Minibinder variants against a DUF1349 domain-containing protein

The target is a DUF1349 domain-containing protein from Actinomycetota.

Target sequence: MDVDIETLTGPLSADAGTDWFIDPATGAATATAPLRLVAPDGDFQLKAHVRAQLSATFDAGALFVHGGPDTWAKLALERSPEGADTIVTVVTRGVSDDANGVAVPVPGETWLRVSRVGGVYAFHHSADGARWSLARLFTLGPVDGHRVGVSSQSPTGDGLTVSFTDVTLDPSTLADVRDSS

Starting binder sequence: NEVERAFQAYKAELKRRQEKLPKARQITMAHRMIRYLESSLADPENARNLPFAEQFAEDAAGYASPEELMEVRQEHSREAIADNQATLKKLQ

The predicted pose of the binder on its target:
Amino acid sequence: MDVDIETLTGPLSADAGTDWFIDPATGAATATAPLRLVAPDGDFQLKAHVRAQLSATFDAGALFVHGGPDTWAKLALERSPEGADTIVTVVTRGVSDDANGVAVPVPGETWLRVSRVGGVYAFHHSADGARWSLARLFTLGPVDGHRVGVSSQSPTGDGLTVSFTDVTLDPSTLADVRDSS
Amino acid sequence: NEVERAFQAYKAELKRRQEKLPKARQITMAHRMIRYLESSLADPENARNLPFAEQFAEDAAGYASPEELMEVRQEHSREAIADNQATLKKLQ
């Protein structure tokens, strides 16, 4: 089946209060933010140029890996509690394990990349779409049935629209997950 | 000063939005807020990034240096941690 990256391209609007998160302290789950997903076979690199006017804490546009309701991960351009637009990763295997990364150099804008190498996922970000920084390396168990794509969220805000442009899905294997290429 | 007022308005609006969430979601958001802010205070390298300052650029004109802006952010982060800790105590 051909993968239709056109379903991943363009604006994606999130309603107020929407998110994907499972609280590690309580187990409380939210899985209400919109997803647009495709199902590539084998290894791949999904890239997108992500832009949004983030206005409330945790507003975000993200690349998303979906394995099931409690097995998923996202790589987000997210508004922080301090008002900075930052790289945030969340890996969920039962509960969510979030990690806060660096602020992006241009507010509301970044390149994001999800790579699959065998059974391992790598998350990267870039200011220019050419030089990539590793944000996270992880697994979600067997990859059969995994889908990948885009998401937007406004967990505490009034909603937002995220732009996903220059979306590509390359069926190659990333040679070095730590290399900026 | 204007940066202080802008950050207070941002914080007040976020609190109003959080209070509209169901109780379980408010508890989750308070946990996330505290974890983020404690990590940020412990690692000022991340908080040193000024590019998000364009949202506050006009208000930042009253500060002579990135260090002064950083101090204002850190003060508000400590206040936000205390506010969210109080929220958890009230709701739990």
């Amino acid at each position: 089946m051909d993968v239709d990256i056109e379903t991943l391209t363009g604006p994606l609007s999130a309603d107020a209060g929407t998110d994907w998160f499972i609280d590690p302290a309580t187990g409380a789950a939210t899985a209400t933010a919109p997803l647009r997903l495709v199902a590539p076979d084998g290894d791949f690199q999904l890239k997108a140029h992500v832009r949004a006017q983030l206005s409330a804490t945790f507003d975000a546009g993200a690349l998303f890996v979906h394995g099931g309701p409690d097995t998923w991960a996202k790589l987000a351009l997210e508004r922080s509690p301090e008002g900075a637009d930052t790289i945030v990763t969340v890996v969920t295997r039962g509960v969510s394990d979030d990690a806060n990364g660096v602020a992006v150099p241009v507010p509301g804008e970044t390149w994001l990349r999800v790579s699959r190498v065998g059974g391992v996922y790598a998350f990267h970000h870039s200011a220019d779409g050419a030089r990539w920084s590793l944000a996270r390396l992880f697994t979600l168990g067997p990859v059969d049935g995994h889908r990948v794509g885009v998401s937007s969220q406004s967990p505490t805000g009034d909603g937002l629209t995220v732009s996903f442009t220059d979306v590509t899905l390359d069926p190659s294997t990333l040679a070095d997950v730590r290399d900026s290429s | 000063n204007e940066v202080e007022r802008a950050f207070q308005a941002y914080k007040a609006e976020l609190k109003r939005r959080q209070e509209k969430l169901p109780k379980a979601r408010q508890i989750t958001m308070a946990h996330r807020m505290i974890r983020y802010l404690e990590s940020s205070l412990a690692d000022p390298e991340n908080a040193r990034n000024l590019p998000f300052a364009e949202q506050f650029a006009e208000d930042a004109a009253g500060y002579a240096s990135p260090e002064e802006l950083m101090e204002v952010r850190q003060e508000h982060s400590r206040e936000a941690i205390a506010d969210n800790q109080a929220t958890l105590k009230k709701l739990q």

All structures and binding outcomes here are computed from models of the complex, not measured.

1. Q: In the starting binder, the first parent sequence, Arg32 forms a salt bridge with target Asp19 and touches Phe21 and Phe58, while binder Phe52 meets target Gly83. If built, would the R32K/F52P variant be expected to beat it?

A: Most likely, yes, and both mutations carry forward. Lys32 keeps the aromatic contacts without the salt bridge, and Pro52 has no stable partner. The contacts do not explain the gain.

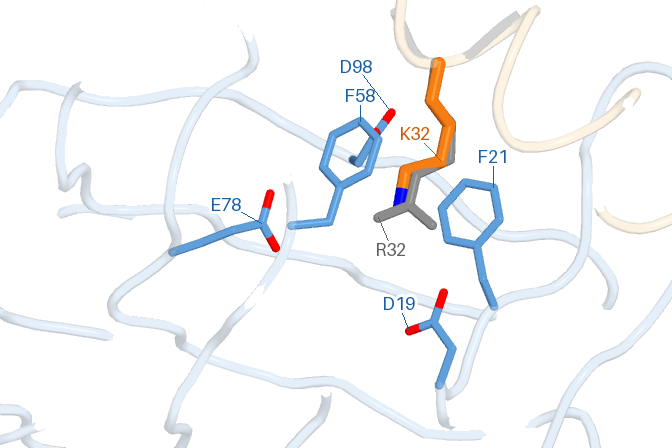
R32K is shown with the old side chain gray, the new one orange, and target residues including Asp19, Phe21 and Phe58 blue. The close-ups each come from a single predicted structure, whose polar contacts are dashed; a bond that most other predictions lack is treated as absent in the text.

2. Q: Binder loop residue Leu21 grazes target Gly17, Pro155 and Thr156. Is L21F predicted to be harmful or helpful?

A: Harmful, apparently, so the parent stays. Phe21 rests on target Gly17, but binder Arg25 loses its hydrogen bond to target Thr30, suggesting that the ring disturbs its neighbor.

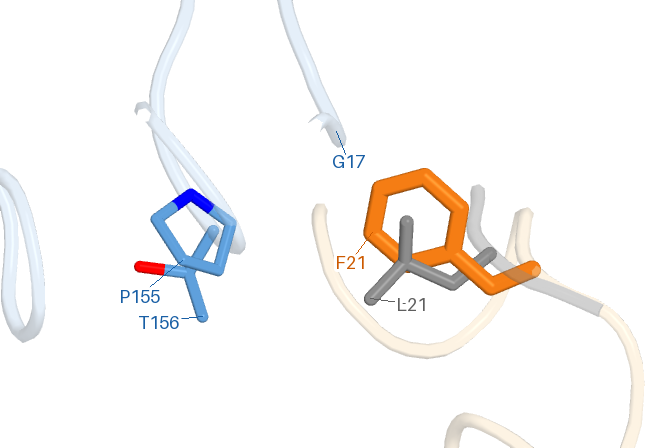
L21F is shown with target Gly17, Pro155 and Thr156.

3. Q: Binder Gln18 and Leu37 lie against target Thr156 and Pro81, respectively. Does Q18M/L37I improve predicted binding?

A: No, it makes modeled binding worse. Ile37 retains target Pro81, but Met18 only brushes Thr156. Binder His31 and Tyr36 also lose hydrogen bonds to target Asp23 and Glu82, which may explain the decline.

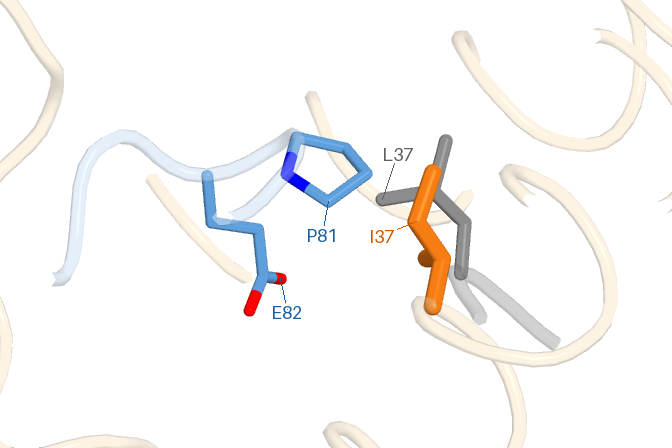
L37I appears beside target Pro81 and Glu82.

4. Q: Binder Leu14 touches target Thr57, while binder Thr28 sits against target Phe21 and hydrogen-bonds to Asp23. Is the L14Q/T28H version expected to be a better binder than the parent sequence?

A: No, it is predicted to be far poorer. Gln14 hydrogen-bonds to the target backbone at Ser55 and Thr57, and His28 keeps threonine's partners. The larger ring may fit awkwardly, but neither mutation is tested alone.

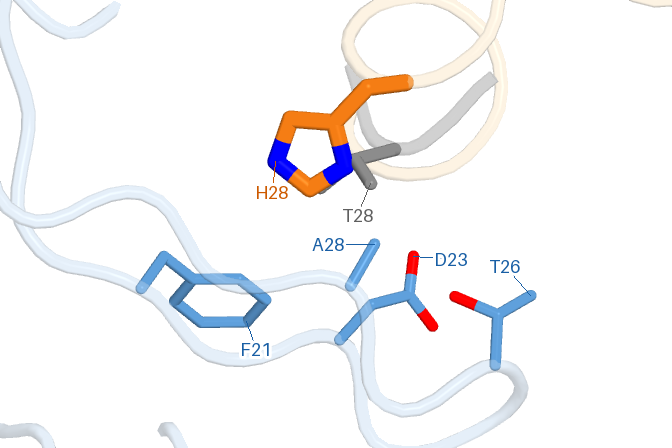
T28H is shown with target Phe21, Asp23, Thr26 and Ala28.

5. Q: Binder Ile27 skims target Thr26, binder Met33 rests on target Phe58 and Pro81, and binder Arg48 meets target Val102. Which should bind more strongly, I27L/M33H/R48Q or the parent sequence?

A: The parent, by a large predicted margin. Leu27 and Gln48 make little contact, while His33 adds target Thr57 to methionine's partners. A polar ring may suit this hydrophobic patch poorly, though the other mutations could contribute.

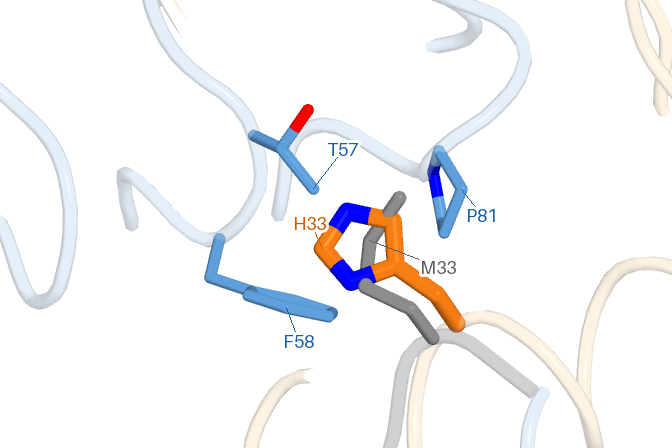
M33H appears with target Thr57, Phe58 and Pro81.

6. Q: Binder Arg17 pairs with target Asp158, binder Lys32 lies on target Phe21 and Phe58, and binder Tyr36 contacts target Ser80, Pro81, Glu82 and Asn100. If built, would R17D/K32N/Y36L beat the parent sequence?

A: Probably not; it is predicted to fall far short. The model cannot place this variant reliably, so its contacts are unknown. Plausibly, Asp17 repels target Asp158 and the other shortened side chains leave gaps.

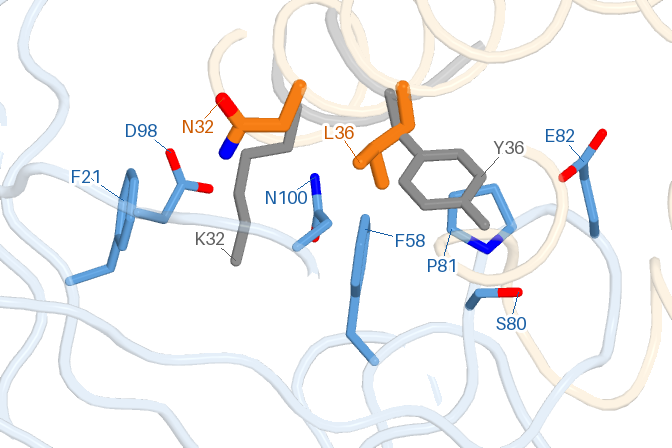
Y36L and K32N are laid onto the parent's pose, with target residues including Phe21, Phe58, Pro81 and Asn100.

7. Q: Binder Arg17 touches target Thr156 and Gly157 beside its Asp158 salt bridge, and binder Arg48 touches target Val102. Is R17N/R48V predicted to harm or help?

A: To harm, apparently. Asn17 hydrogen-bonds to the backbone of target Thr156, and Val48 makes only glancing contacts. Losing arginine's reach or charge may matter at either site, even though binder Lys20 takes over the salt bridge.

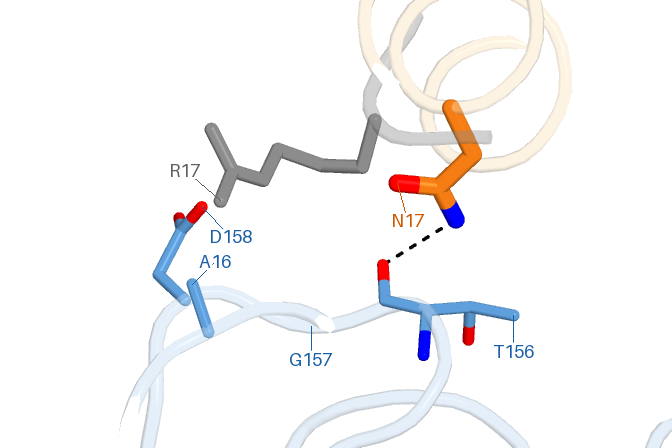
R17N is shown with target Thr156, Gly157 and Asp158.

8. Q: Binder Thr28 hydrogen-bonds to target Asp23, and binder Tyr36 to target Ser80 and Glu82. Does T28V/Y36W improve predicted binding?

A: No, modeled binding becomes much worse. The binder shifts, those bonds disappear, Val28 leaves target Phe21, and Trp36 bonds to target Asn100 instead. Both mutations remove a hydroxyl, so either may cost a useful polar anchor.

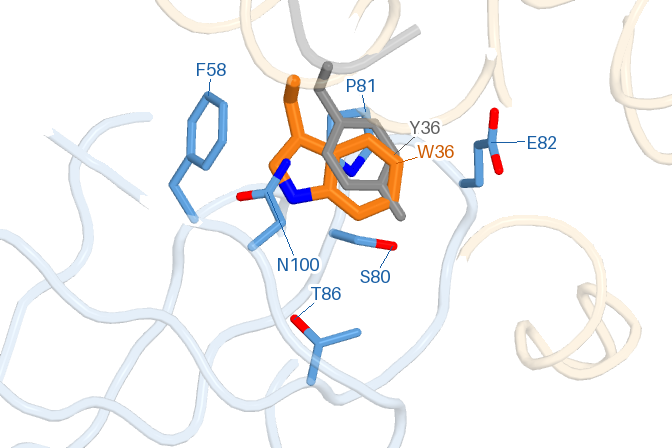
Y36W appears with target Ser80, Pro81, Glu82 and Asn100.

9. Q: Binder Tyr10 hydrogen-bonds to target Thr57, and binder Leu50 brushes target Ala103. Is the Y10R/L50S version a better binder than the parent sequence?

A: Yes, in the prediction, and both mutations are kept. Arg10 hydrogen-bonds to the backbone of target Pro81 and Glu82, while Ser50 remains peripheral. A positive hydrogen-bond donor probably suits this acidic loop, although its effect is not isolated.

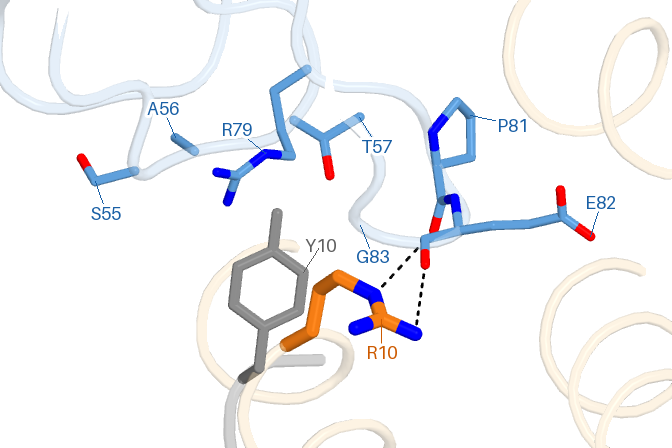
Y10R is shown with target Thr57, Pro81, Glu82 and Gly83.

10. Q: Binder Arg48 now rests on target Gly101. Ranking R48P against the parent sequence, which should bind more strongly?

A: The parent is predicted to be stronger. Pro48 touches target Asn100 and Gly101 and makes a backbone hydrogen bond with Ala103, but binder Tyr36 loses its bond to target Glu82. That loss, or proline's strain on the helix, may outweigh the gains.

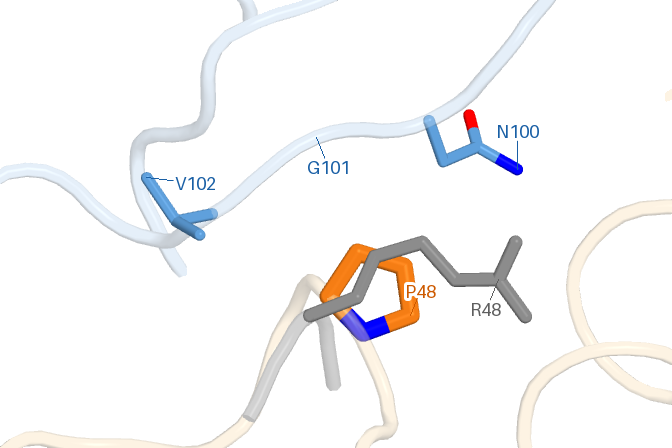
R48P appears beside target Asn100, Gly101 and Val102.

11. Q: Binder Tyr36 hydrogen-bonds to target Glu82, and binder Arg48 meets target Gly101. If built, would Y36E/R48V beat the parent sequence?

A: Probably not; its predicted binding is far weaker. Val48 touches target Val102, while Glu36 lands near target Glu78 and Asp98. Repulsion among these acids is a likely contributor, and binder Arg10 also loses its hold on target Glu82.

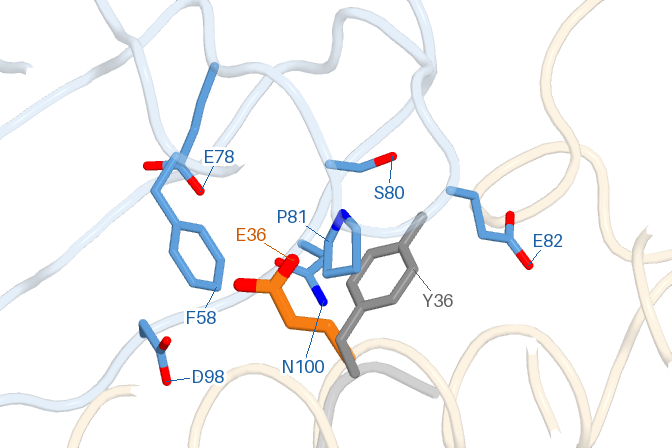
Y36E is shown with target Glu78, Glu82, Asp98 and Asn100.

12. Q: Binder Arg10 bonds to the backbone of target Pro81 and Glu82, binder Asn49 grazes that glutamate, and binder Pro52 now touches target Pro105. Is R10H/N49Y/P52Y predicted to be harmful or helpful?

A: Harmful, apparently. His10 keeps only the bond to target Pro81, and neither tyrosine finds a firm partner. Histidine's shorter reach may be part of the cost.

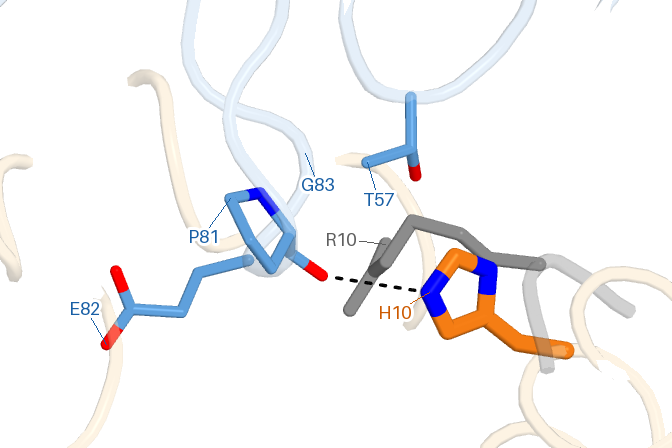
R10H appears with target Pro81, Glu82 and Gly83.

13. Q: Binder loop residue Pro51 lightly touches target Ala103. Does P51L improve predicted binding?

A: Yes, and it joins the parent sequence. Leu51 only skims target Glu82, Ala84 and Ala103, but binder His31, Arg35 and Asn46 gain contacts with target Asp23, Pro24 and Asn100, respectively, as some others fade. A more flexible loop may let the helices settle better.

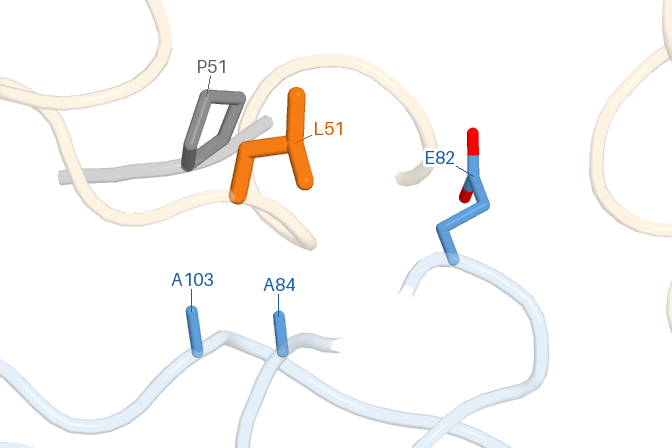
P51L is shown with target Glu82, Ala84 and Ala103.

14. Q: Binder Leu21 brushes target Pro155 and Thr156, while binder Tyr36 lies against target Ser80, Pro81 and Asn100 and bonds to Glu82. Is the L21Y/Y36M version a better binder than the parent sequence?

A: No, it is predicted to be much poorer. Met36 gains target Phe58 but gives up Ser80 and Glu82. Tyr21 bonds to the backbone of target Gly17 and, as with L21F, binder Arg25 loses its bond to target Thr30. Either mutation could be responsible.

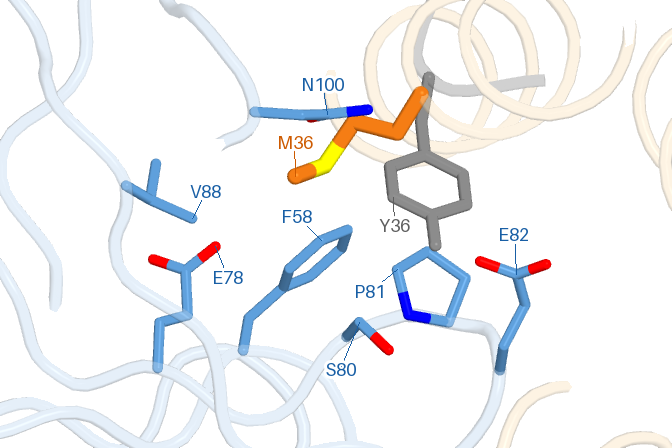
Y36M appears with target Phe58, Ser80, Glu82 and Asn100.

15. Q: Binder Leu14 touches target Thr57 and Thr156, binder Leu37 now lacks a stable partner, and binder Asn46 bonds to the backbone of target Asn100. Which should bind more strongly, L14D/L37F/N46L or the parent sequence?

A: The variant appears stronger in the model, and its mutations are kept. Asp14 hydrogen-bonds to target Thr57, Phe37 covers target Pro81 and Glu82, and Leu46 rests on target Gly101 and Val102. Added nonpolar packing may help, as may a new salt bridge between binder Lys32 and target Asp19.

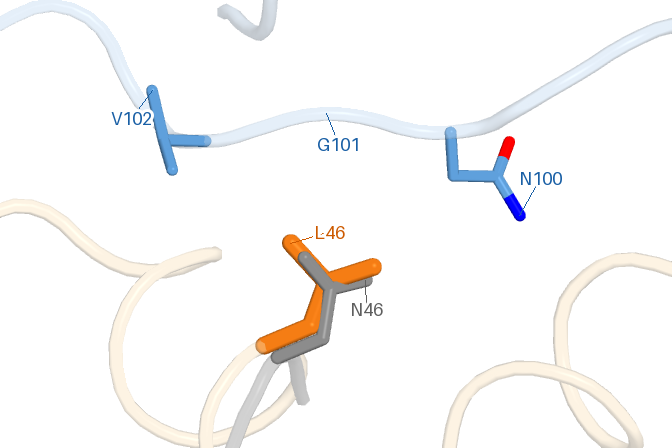
N46L is shown with target Asn100, Gly101 and Val102.

Variant 15 is the best overall, with far better predicted binding than the start. It carries Y10R, L14D, R32K, L37F, N46L, L50S, P51L and F52P.

Final binder sequence: NEVERAFQARKAEDKRRQEKLPKARQITMAHKMIRYFESSLADPELARNSLPAEQFAEDAAGYASPEELMEVRQEHSREAIADNQATLKKLQ

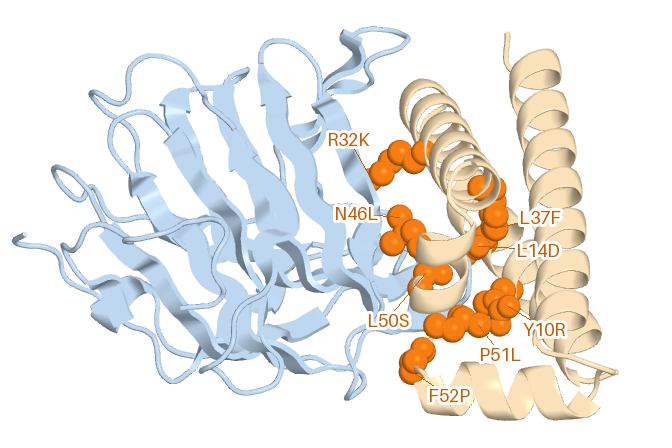
The final complex shows the target pale blue, the binder pale orange, and side chains that differ from the start as orange spheres.

The predictions favor an interface centered on the binder's second helix. There, Met29, Lys32, Met33 and Phe37 cover the nonpolar surface of target Phe21, Phe58 and Pro81, while binder Arg25, Thr28 and Tyr36 supply hydrogen bonds. Tyrosine's ring and hydroxyl look especially suitable at position 36: every variant replacing it fares far worse, though each carries other mutations.

Around this core, the models favor long, positive side chains at binder positions 10 and 17, near target Glu82 and Asp158, and leucine at binder positions 46 and 51. Among the gains, only P51L is tested alone. In the binder, the predictions disfavor aromatic rings at 21 and proline at 48 and, less certainly, acids at 17 or 36 and histidine at 28 or 33.